# Designing a nanobody against a uS10 domain protein

The target is a small ribosomal subunit protein uS10 domain-containing protein from Apansporoblastina.

Target sequence: MSTVVDKKEEIPTIDLGEVRNITITLSGTDRKIMNKFSKEFYDFIQKFDPSAKEPVILPTAEAVFTTRKSPCGNGTATFSKHTLRVFQRKFDLTAHDKNITRVAEFLKNSTIDAQLKVNF

Starting nanobody, numbered sequentially rather than by an antibody scheme: DVQLVESGGGLVQPGGSLRLSCAASGRTSSIVLMGWFRQAPGKAREFVVAITDGGIIIDAVSLEGRFTISRDNAKNTVYLQINSLRPEDTAVYYCASADSLPRFGFGRPSNYDYWGQGTLVTVSS

Modelled complex:
Amino acid sequence: MSTVVDKKEEIPTIDLGEVRNITITLSGTDRKIMNKFSKEFYDFIQKFDPSAKEPVILPTAEAVFTTRKSPCGNGTATFSKHTLRVFQRKFDLTAHDKNITRVAEFLKNSTIDAQLKVNF
Amino acid sequence: DVQLVESGGGLVQPGGSLRLSCAASGRTSSIVLMGWFRQAPGKAREFVVAITDGGIIIDAVSLEGRFTISRDNAKNTVYLQINSLRPEDTAVYYCASADSLPRFGFGRPSNYDYWGQGTLVTVSS
Repeated sequence: MSTVVDKKEEIPTIDLGEVRNITITLSGTDRKIMNKFSKEFYDFIQKFDPSAKEPVILPTAEAVFTTRKSPCGNGTATFSKHTLRVFQRKFDLTAHDKNITRVAEFLKNSTIDAQLKVNF
Repeated sequence: DVQLVESGGGLVQPGGSLRLSCAASGRTSSIVLMGWFRQAPGKAREFVVAITDGGIIIDAVSLEGRFTISRDNAKNTVYLQINSLRPEDTAVYYCASADSLPRFGFGRPSNYDYWGQGTLVTVSS
């Protein structure tokens, strides 16, 4: 009988790495999705840093674009105005290196863009 | 295997800007993370910035946001935009890639599977 028990009896040694200060900026174009995700993400990061403060709501970035709606051969131009809004949230936390990877995995499965700044 | 080729290095004046490129070829579908390290003369290789296949960016805070990574998936190429160049930014810049997210944090060179030959950036007046 082969010994398949080795997988079940292994007790892993956890190497968490160094403790880092992390600033995470989330960016998205949908306010409702951003608010919902920020709540879920805040609950998640409190597992690593129970003292983490609530996210800071950063000023909304706006870009305005003007485009031509249709070709015009009679000398009259019709233009459309488009406004892109980028909602941003800033999170500050302290976590071990291994947990930074778990944060990246959590963020990977969303439509929210993220940038992690770490004090290596 | 993956091959990484850096380009765009050169001599620049303080306060200037430079854009480095890193083209990946070979088994590029396995790449989960691409990033940049730098090594100044006589110093250890230092993490600069990385980007995941999902677009998550990991920066070193000590670089004060002067280093911006971007990716062109169609070309399997990452770019490093370096702004407000300082003499201390003089280094050989290395592109690196990994087929999995790192176990011991993003800043350790040993967590990256493939490396380019490097491109020299010199900042002097």

All structures and effects on binding described here are computed predictions, not laboratory measurements.

## The CDR3 loop

What happens if the binder's CDR3 takes the change Leu101→Val? Predicted affinity falls sharply, so the starting design remains the parent, the best design so far. Leucine rests against the target's helical Thr101, whereas the valine variant has no reliable binding arrangement. A shorter side chain may fail to reach the helix, though this is only an inference.

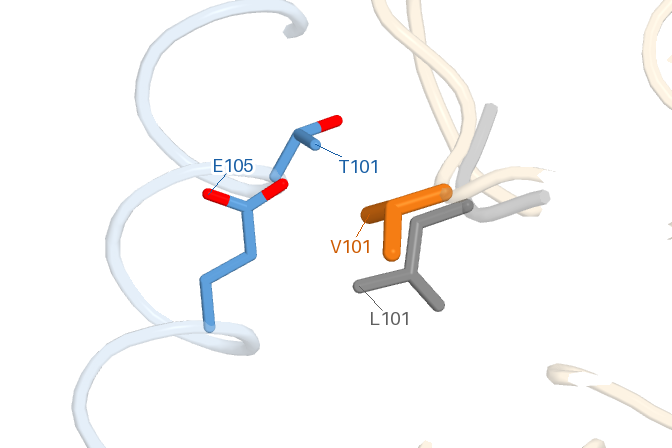
Leu101→Val beside the target's Thr101 and Glu105, with the old side chain gray, the new one orange and target residues blue. Dashes in these pictures mark polar contacts in a single prediction; the discussion ignores those that don't recur across predictions.

How does Gly107→Thr, further along CDR3, fare? Predicted affinity decreases steeply, and the parent stays. The glycine only grazes the target's Phe120, and with threonine the complex cannot be placed with confidence. Threonine branches next to the backbone and might restrict the loop's shape.

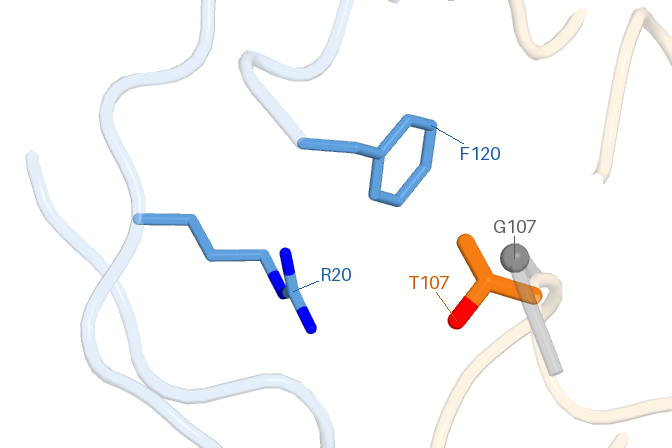
Gly107→Thr with the target's Arg20 and Phe120.

And what does one added hydroxyl do, in the binder's Phe106→Tyr? It brings a large fall in predicted affinity, and the change is dropped. Phenylalanine lies against the target's Ile100 and Ala104, while tyrosine yields no dependable complex. This nonpolar patch probably offers a hydroxyl neither room nor a partner.

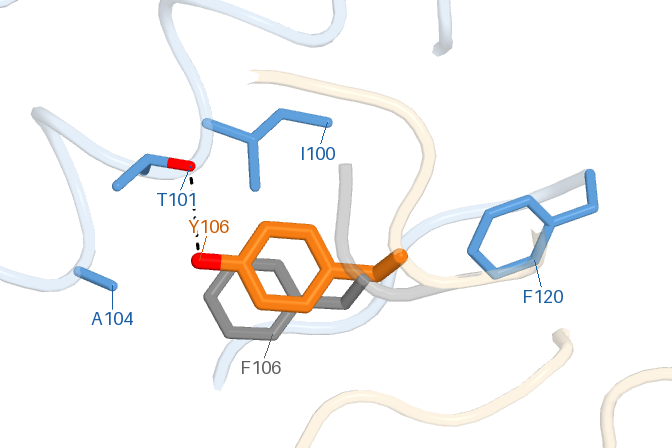
Phe106→Tyr with the target's Ile100, Thr101, Ala104 and Phe120.

## CDR2 and CDR3 around the target's helix

What follows from removing a carbon in CDR2, with Ile56→Val? Predicted affinity rises, and this design becomes the parent. Isoleucine touches the target's Leu107 and Ala114; valine touches Leu107 and Lys108, and the binder's Asp59 stops leaning on the target's Lys117. The smaller hydrophobic group may settle more comfortably against the helix.

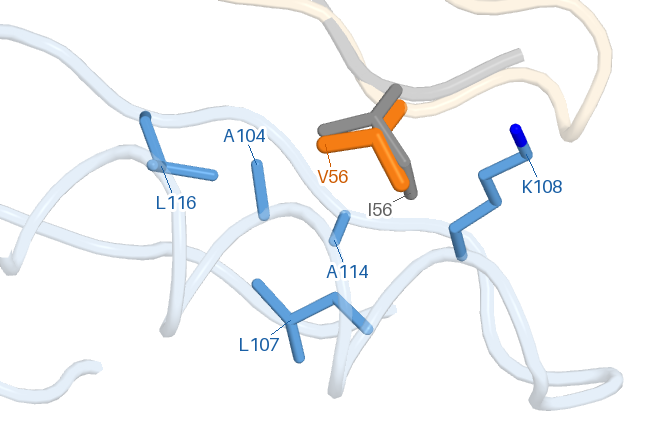
Ile56→Val among the target's Ala104, Leu107, Lys108, Ala114 and Leu116.

What about an aromatic ring in CDR3, through Leu101→Tyr? Predicted affinity holds about level, so leucine stays. In this parent it meets the target's Thr101 and Glu105. Tyrosine adds Ala104, but the binder's Val56 loses the target's Lys108. The position seems to tolerate extra bulk better than valine's short reach.

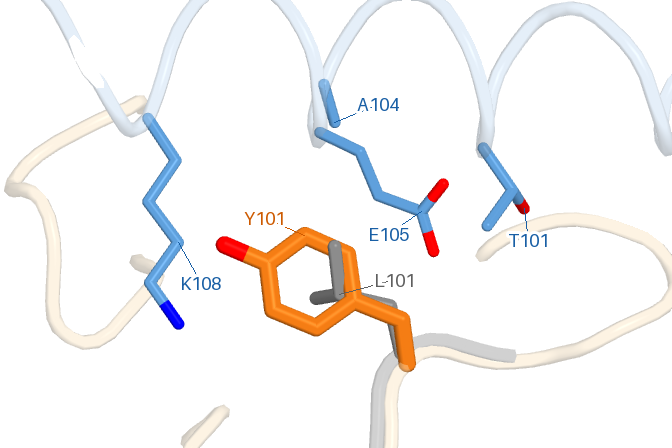
Leu101→Tyr with the target's Thr101, Ala104, Glu105 and Lys108.

How do Ile57→Met in CDR2 and Leu101→Ile and Pro102→Asp in CDR3 work together? Predicted affinity decreases, and none is kept. Met57 and Ile101 preserve their predecessors' contacts. Pro102's backbone hydrogen bond to the target's Thr101 disappears, leaving Asp102 just brushing Thr101 and Glu105, although the binder's Arg103 now bonds to that threonine through its backbone. The binder's Val61 and Phe104 also gain the target's Lys117 and Lys98, respectively. Losing proline's rigidity or placing an acid near Glu105 could be costly, but the trial cannot separate the changes.

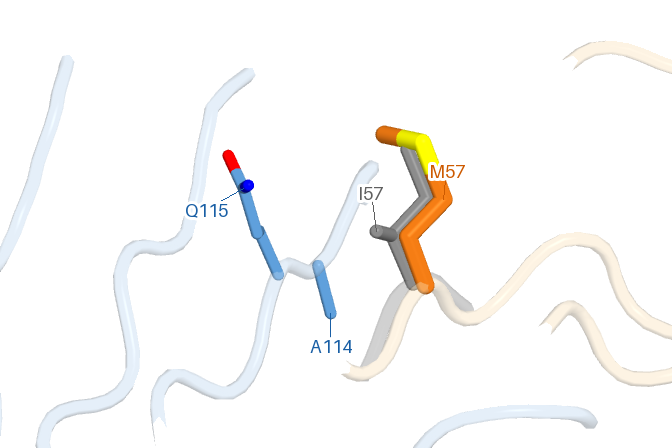
Ile57→Met with the target's Ala114 and Gln115.

What comes of Gly54→Arg in CDR2? The parent stands, because predicted affinity falls. Glycine scarcely reaches the target's Lys108, while arginine lies against it. That brings like charges together and may disturb the lysine, which forms a salt bridge with the binder's Asp53.

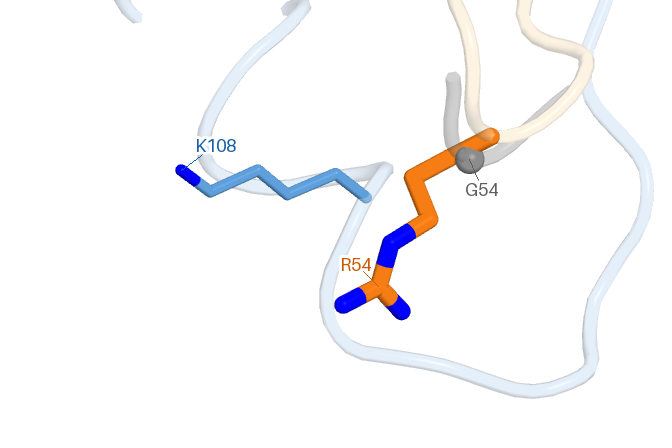
Gly54→Arg beside the target's Lys108.

## CDR2 along the target's strand

How does the strand respond to the binder's Ile57→Thr? Predicted affinity is essentially unchanged, and isoleucine is retained. Both residues make backbone hydrogen bonds with the target's Ala114 and Leu116, as neighboring strands do in a β-sheet. Threonine gives up packing against the target's Gln115, which the binder's Asp59 takes over while losing a salt bridge to Lys117. The backbone pairing appears to matter more than that packing.

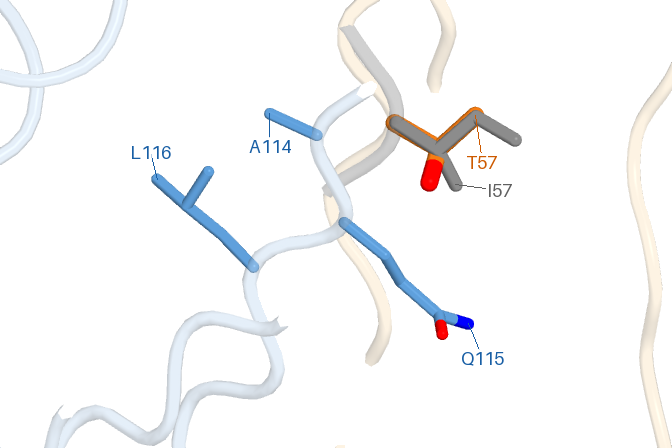
Ile57→Thr with the target's Ala114, Gln115 and Leu116.

Where do Ile57→Glu and Asp59→Met in CDR2, combined with Gly105→Lys in CDR3, lead? Predicted affinity decreases, and all are set aside. The backbone pairing survives, and Glu57 adds a hydrogen bond to the target's Gln115. Met59 replaces aspartate's hydrogen bond to Gln115 and salt bridge to Lys117 with simple packing. Lys105 rests on the target's Asp97, which glycine hardly reached. Meanwhile the binder's Phe106 trades the target's Ala104 for Phe120, and its Val61 gains Lys117. Lost polar bonds or a shifted CDR3 might be responsible, but no single change can be blamed.

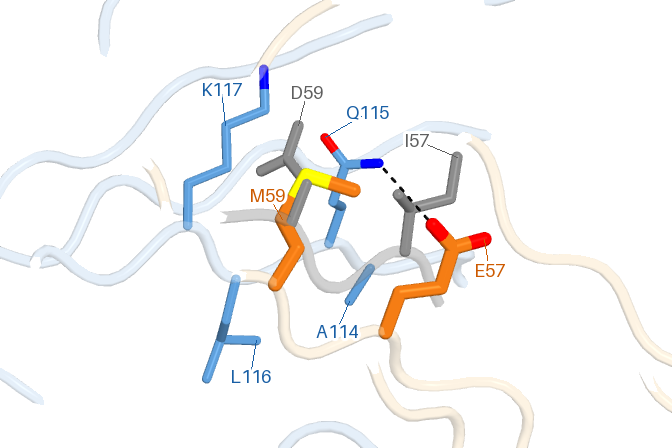
Asp59→Met and Ile57→Glu with the target's Ala114, Gln115, Leu116 and Lys117.

What if the binder takes Ile57→Tyr alone? Predicted affinity falls, so isoleucine stays. Tyrosine keeps the same backbone bonds and packing on the target's Gln115, while the binder's Val61 shifts from the target's Asn119 to Lys117. These contacts do not explain the loss. Since threonine is tolerated, the position may prefer compact, β-branched residues, which suit strands.

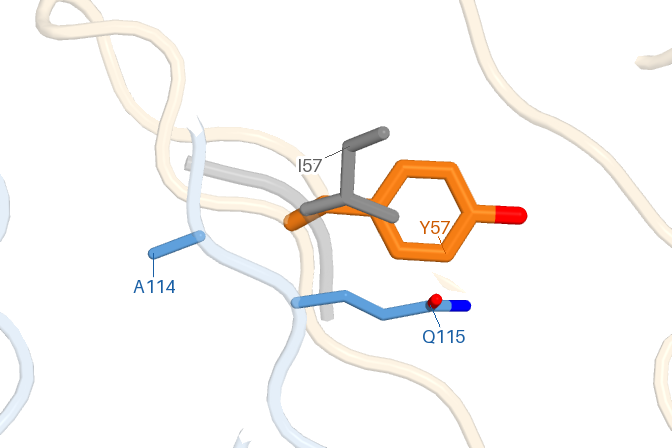
Ile57→Tyr with the target's Ala114 and Gln115.

## The target's loops, strand and helix

What is the effect of Phe104→Leu in CDR3? Predicted affinity increases, making this the new parent. Phenylalanine contacts the target's loop residue Asp15, and leucine reaches both Asp15 and Leu16. A flexible aliphatic side chain may fit this loop better than a flat ring.

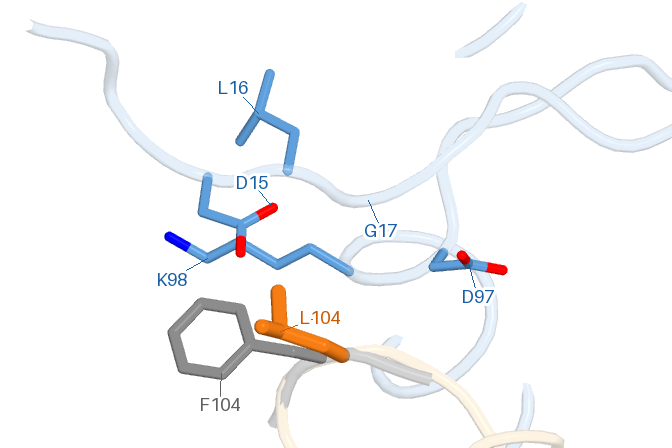
Phe104→Leu with the target's Asp15, Leu16, Gly17, Asp97 and Lys98.

What does a charge reversal in CDR2, Asp59→Lys, do? Predicted affinity barely moves, and aspartate remains. Lysine loses the hydrogen bond to the target's Gln115 and lies along Lys117, but the backbone bonds to Leu116 and Val118 persist. Again the main chain seems to do most of the work.

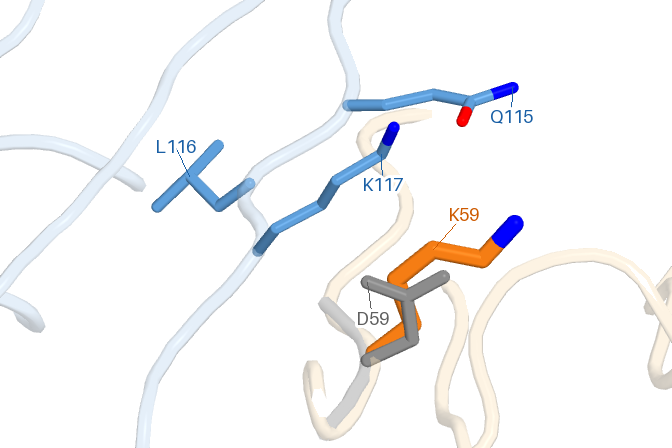
Asp59→Lys with the target's Gln115, Leu116 and Lys117.

How does CDR3 fare with Gly107→Asn, Ser110→Glu and Asn111→Gly together? Predicted affinity rises, and all three enter the parent. Asn107 sits against the target's Phe120, which glycine only skimmed, and the binder's Val61 picks up the target's Lys117. Binder positions 110 and 111 have no lasting target contact before or after, though they could influence the loop's shape. Asparagine may fit where threonine did not because it branches farther from the backbone, but the credit belongs to the set.

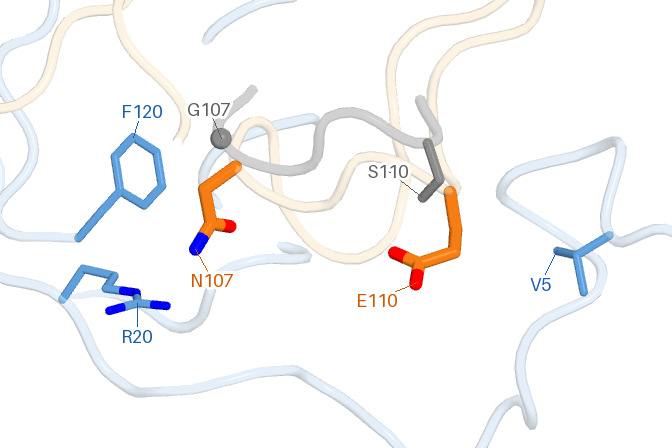
Gly107→Asn and Ser110→Glu with the target's Val5, Arg20 and Phe120.

What happens when the binder swaps a ring for a chain, in Phe106→Leu? Predicted affinity stays much the same, and phenylalanine is kept. The ring covers the target's Ile100, Thr101 and Ala104, whereas leucine holds only Thr101. The binder's Leu101 moves from the target's Ala104 to Lys108, and its Asp59 gains packing on Lys117. Aromaticity looks dispensable, which suggests tyrosine's difficulty lay in its added polarity or length.

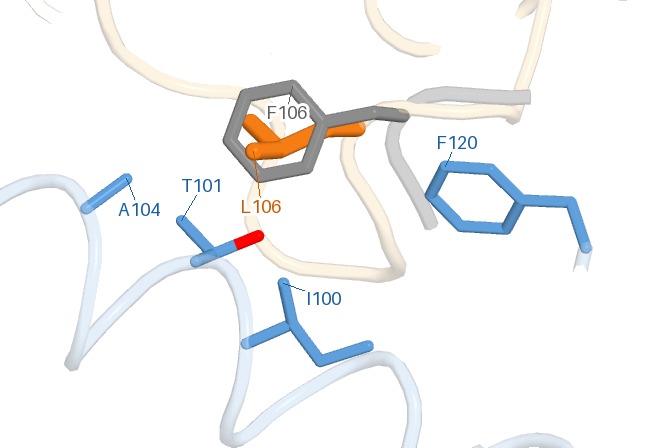
Phe106→Leu with the target's Ile100, Thr101, Ala104 and Phe120.

Does the branch point matter, as in the binder's Leu104→Ile? There is no clear shift in predicted affinity, so leucine stays. In this parent leucine contacts the target's Asp15 but no longer Leu16, and isoleucine merely brushes Asp97. The earlier gain may therefore owe more to removing the ring than to any particular contact.

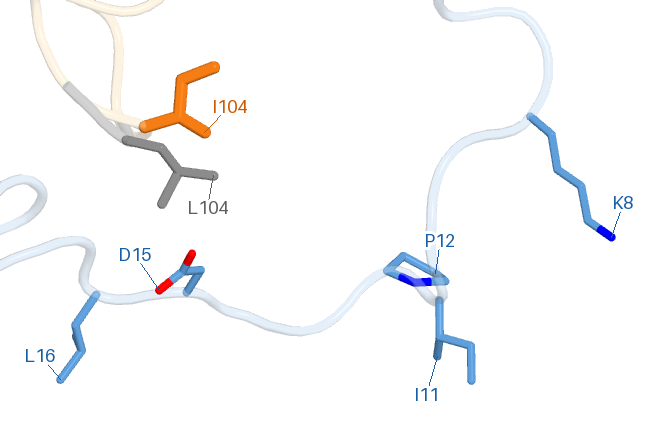
Leu104→Ile with the target's Lys8, Ile11, Pro12, Asp15 and Leu16.

## What the target wants from a binder

The best design carries Ile56→Val, Phe104→Leu, Gly107→Asn, Ser110→Glu and Asn111→Gly. Its predicted affinity is far above that of the starting design, and its interface is modelled with confidence.

Final sequence: DVQLVESGGGLVQPGGSLRLSCAASGRTSSIVLMGWFRQAPGKAREFVVAITDGGVIIDAVSLEGRFTISRDNAKNTVYLQINSLRPEDTAVYYCASADSLPRLGFNRPEGYDYWGQGTLVTVSS

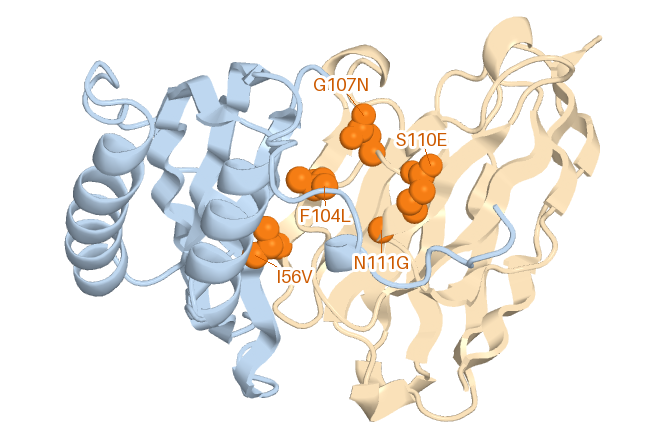
The whole final complex, with the target pale blue, the binder pale orange and the side chains that differ from the start as orange spheres.

The predictions favor a binder that pairs with the target's strand from Ala114 to Val118, using the backbones of its own Ile57, Asp59 and Val61. Compact, β-branched side chains suit position 57, and position 59 accepts either charge. The binder's Phe47, Ile58 and Asn107 gather around the target's Phe120.

Against the helix, they favor a small hydrophobic residue at binder position 56, leucine or tyrosine at 101, and nonpolar phenylalanine or leucine at 106, with Pro102's backbone bonding to the target's Thr101. An aliphatic residue suits binder position 104. Salt bridges join the binder's Asp53 to the target's Lys108 and the binder's Arg108 to the target's Asp15, though neither is tested directly.

The predictions weigh most heavily against binder valine at 101, tyrosine at 106 and threonine at 107, and also disfavor arginine at 54 and tyrosine at 57.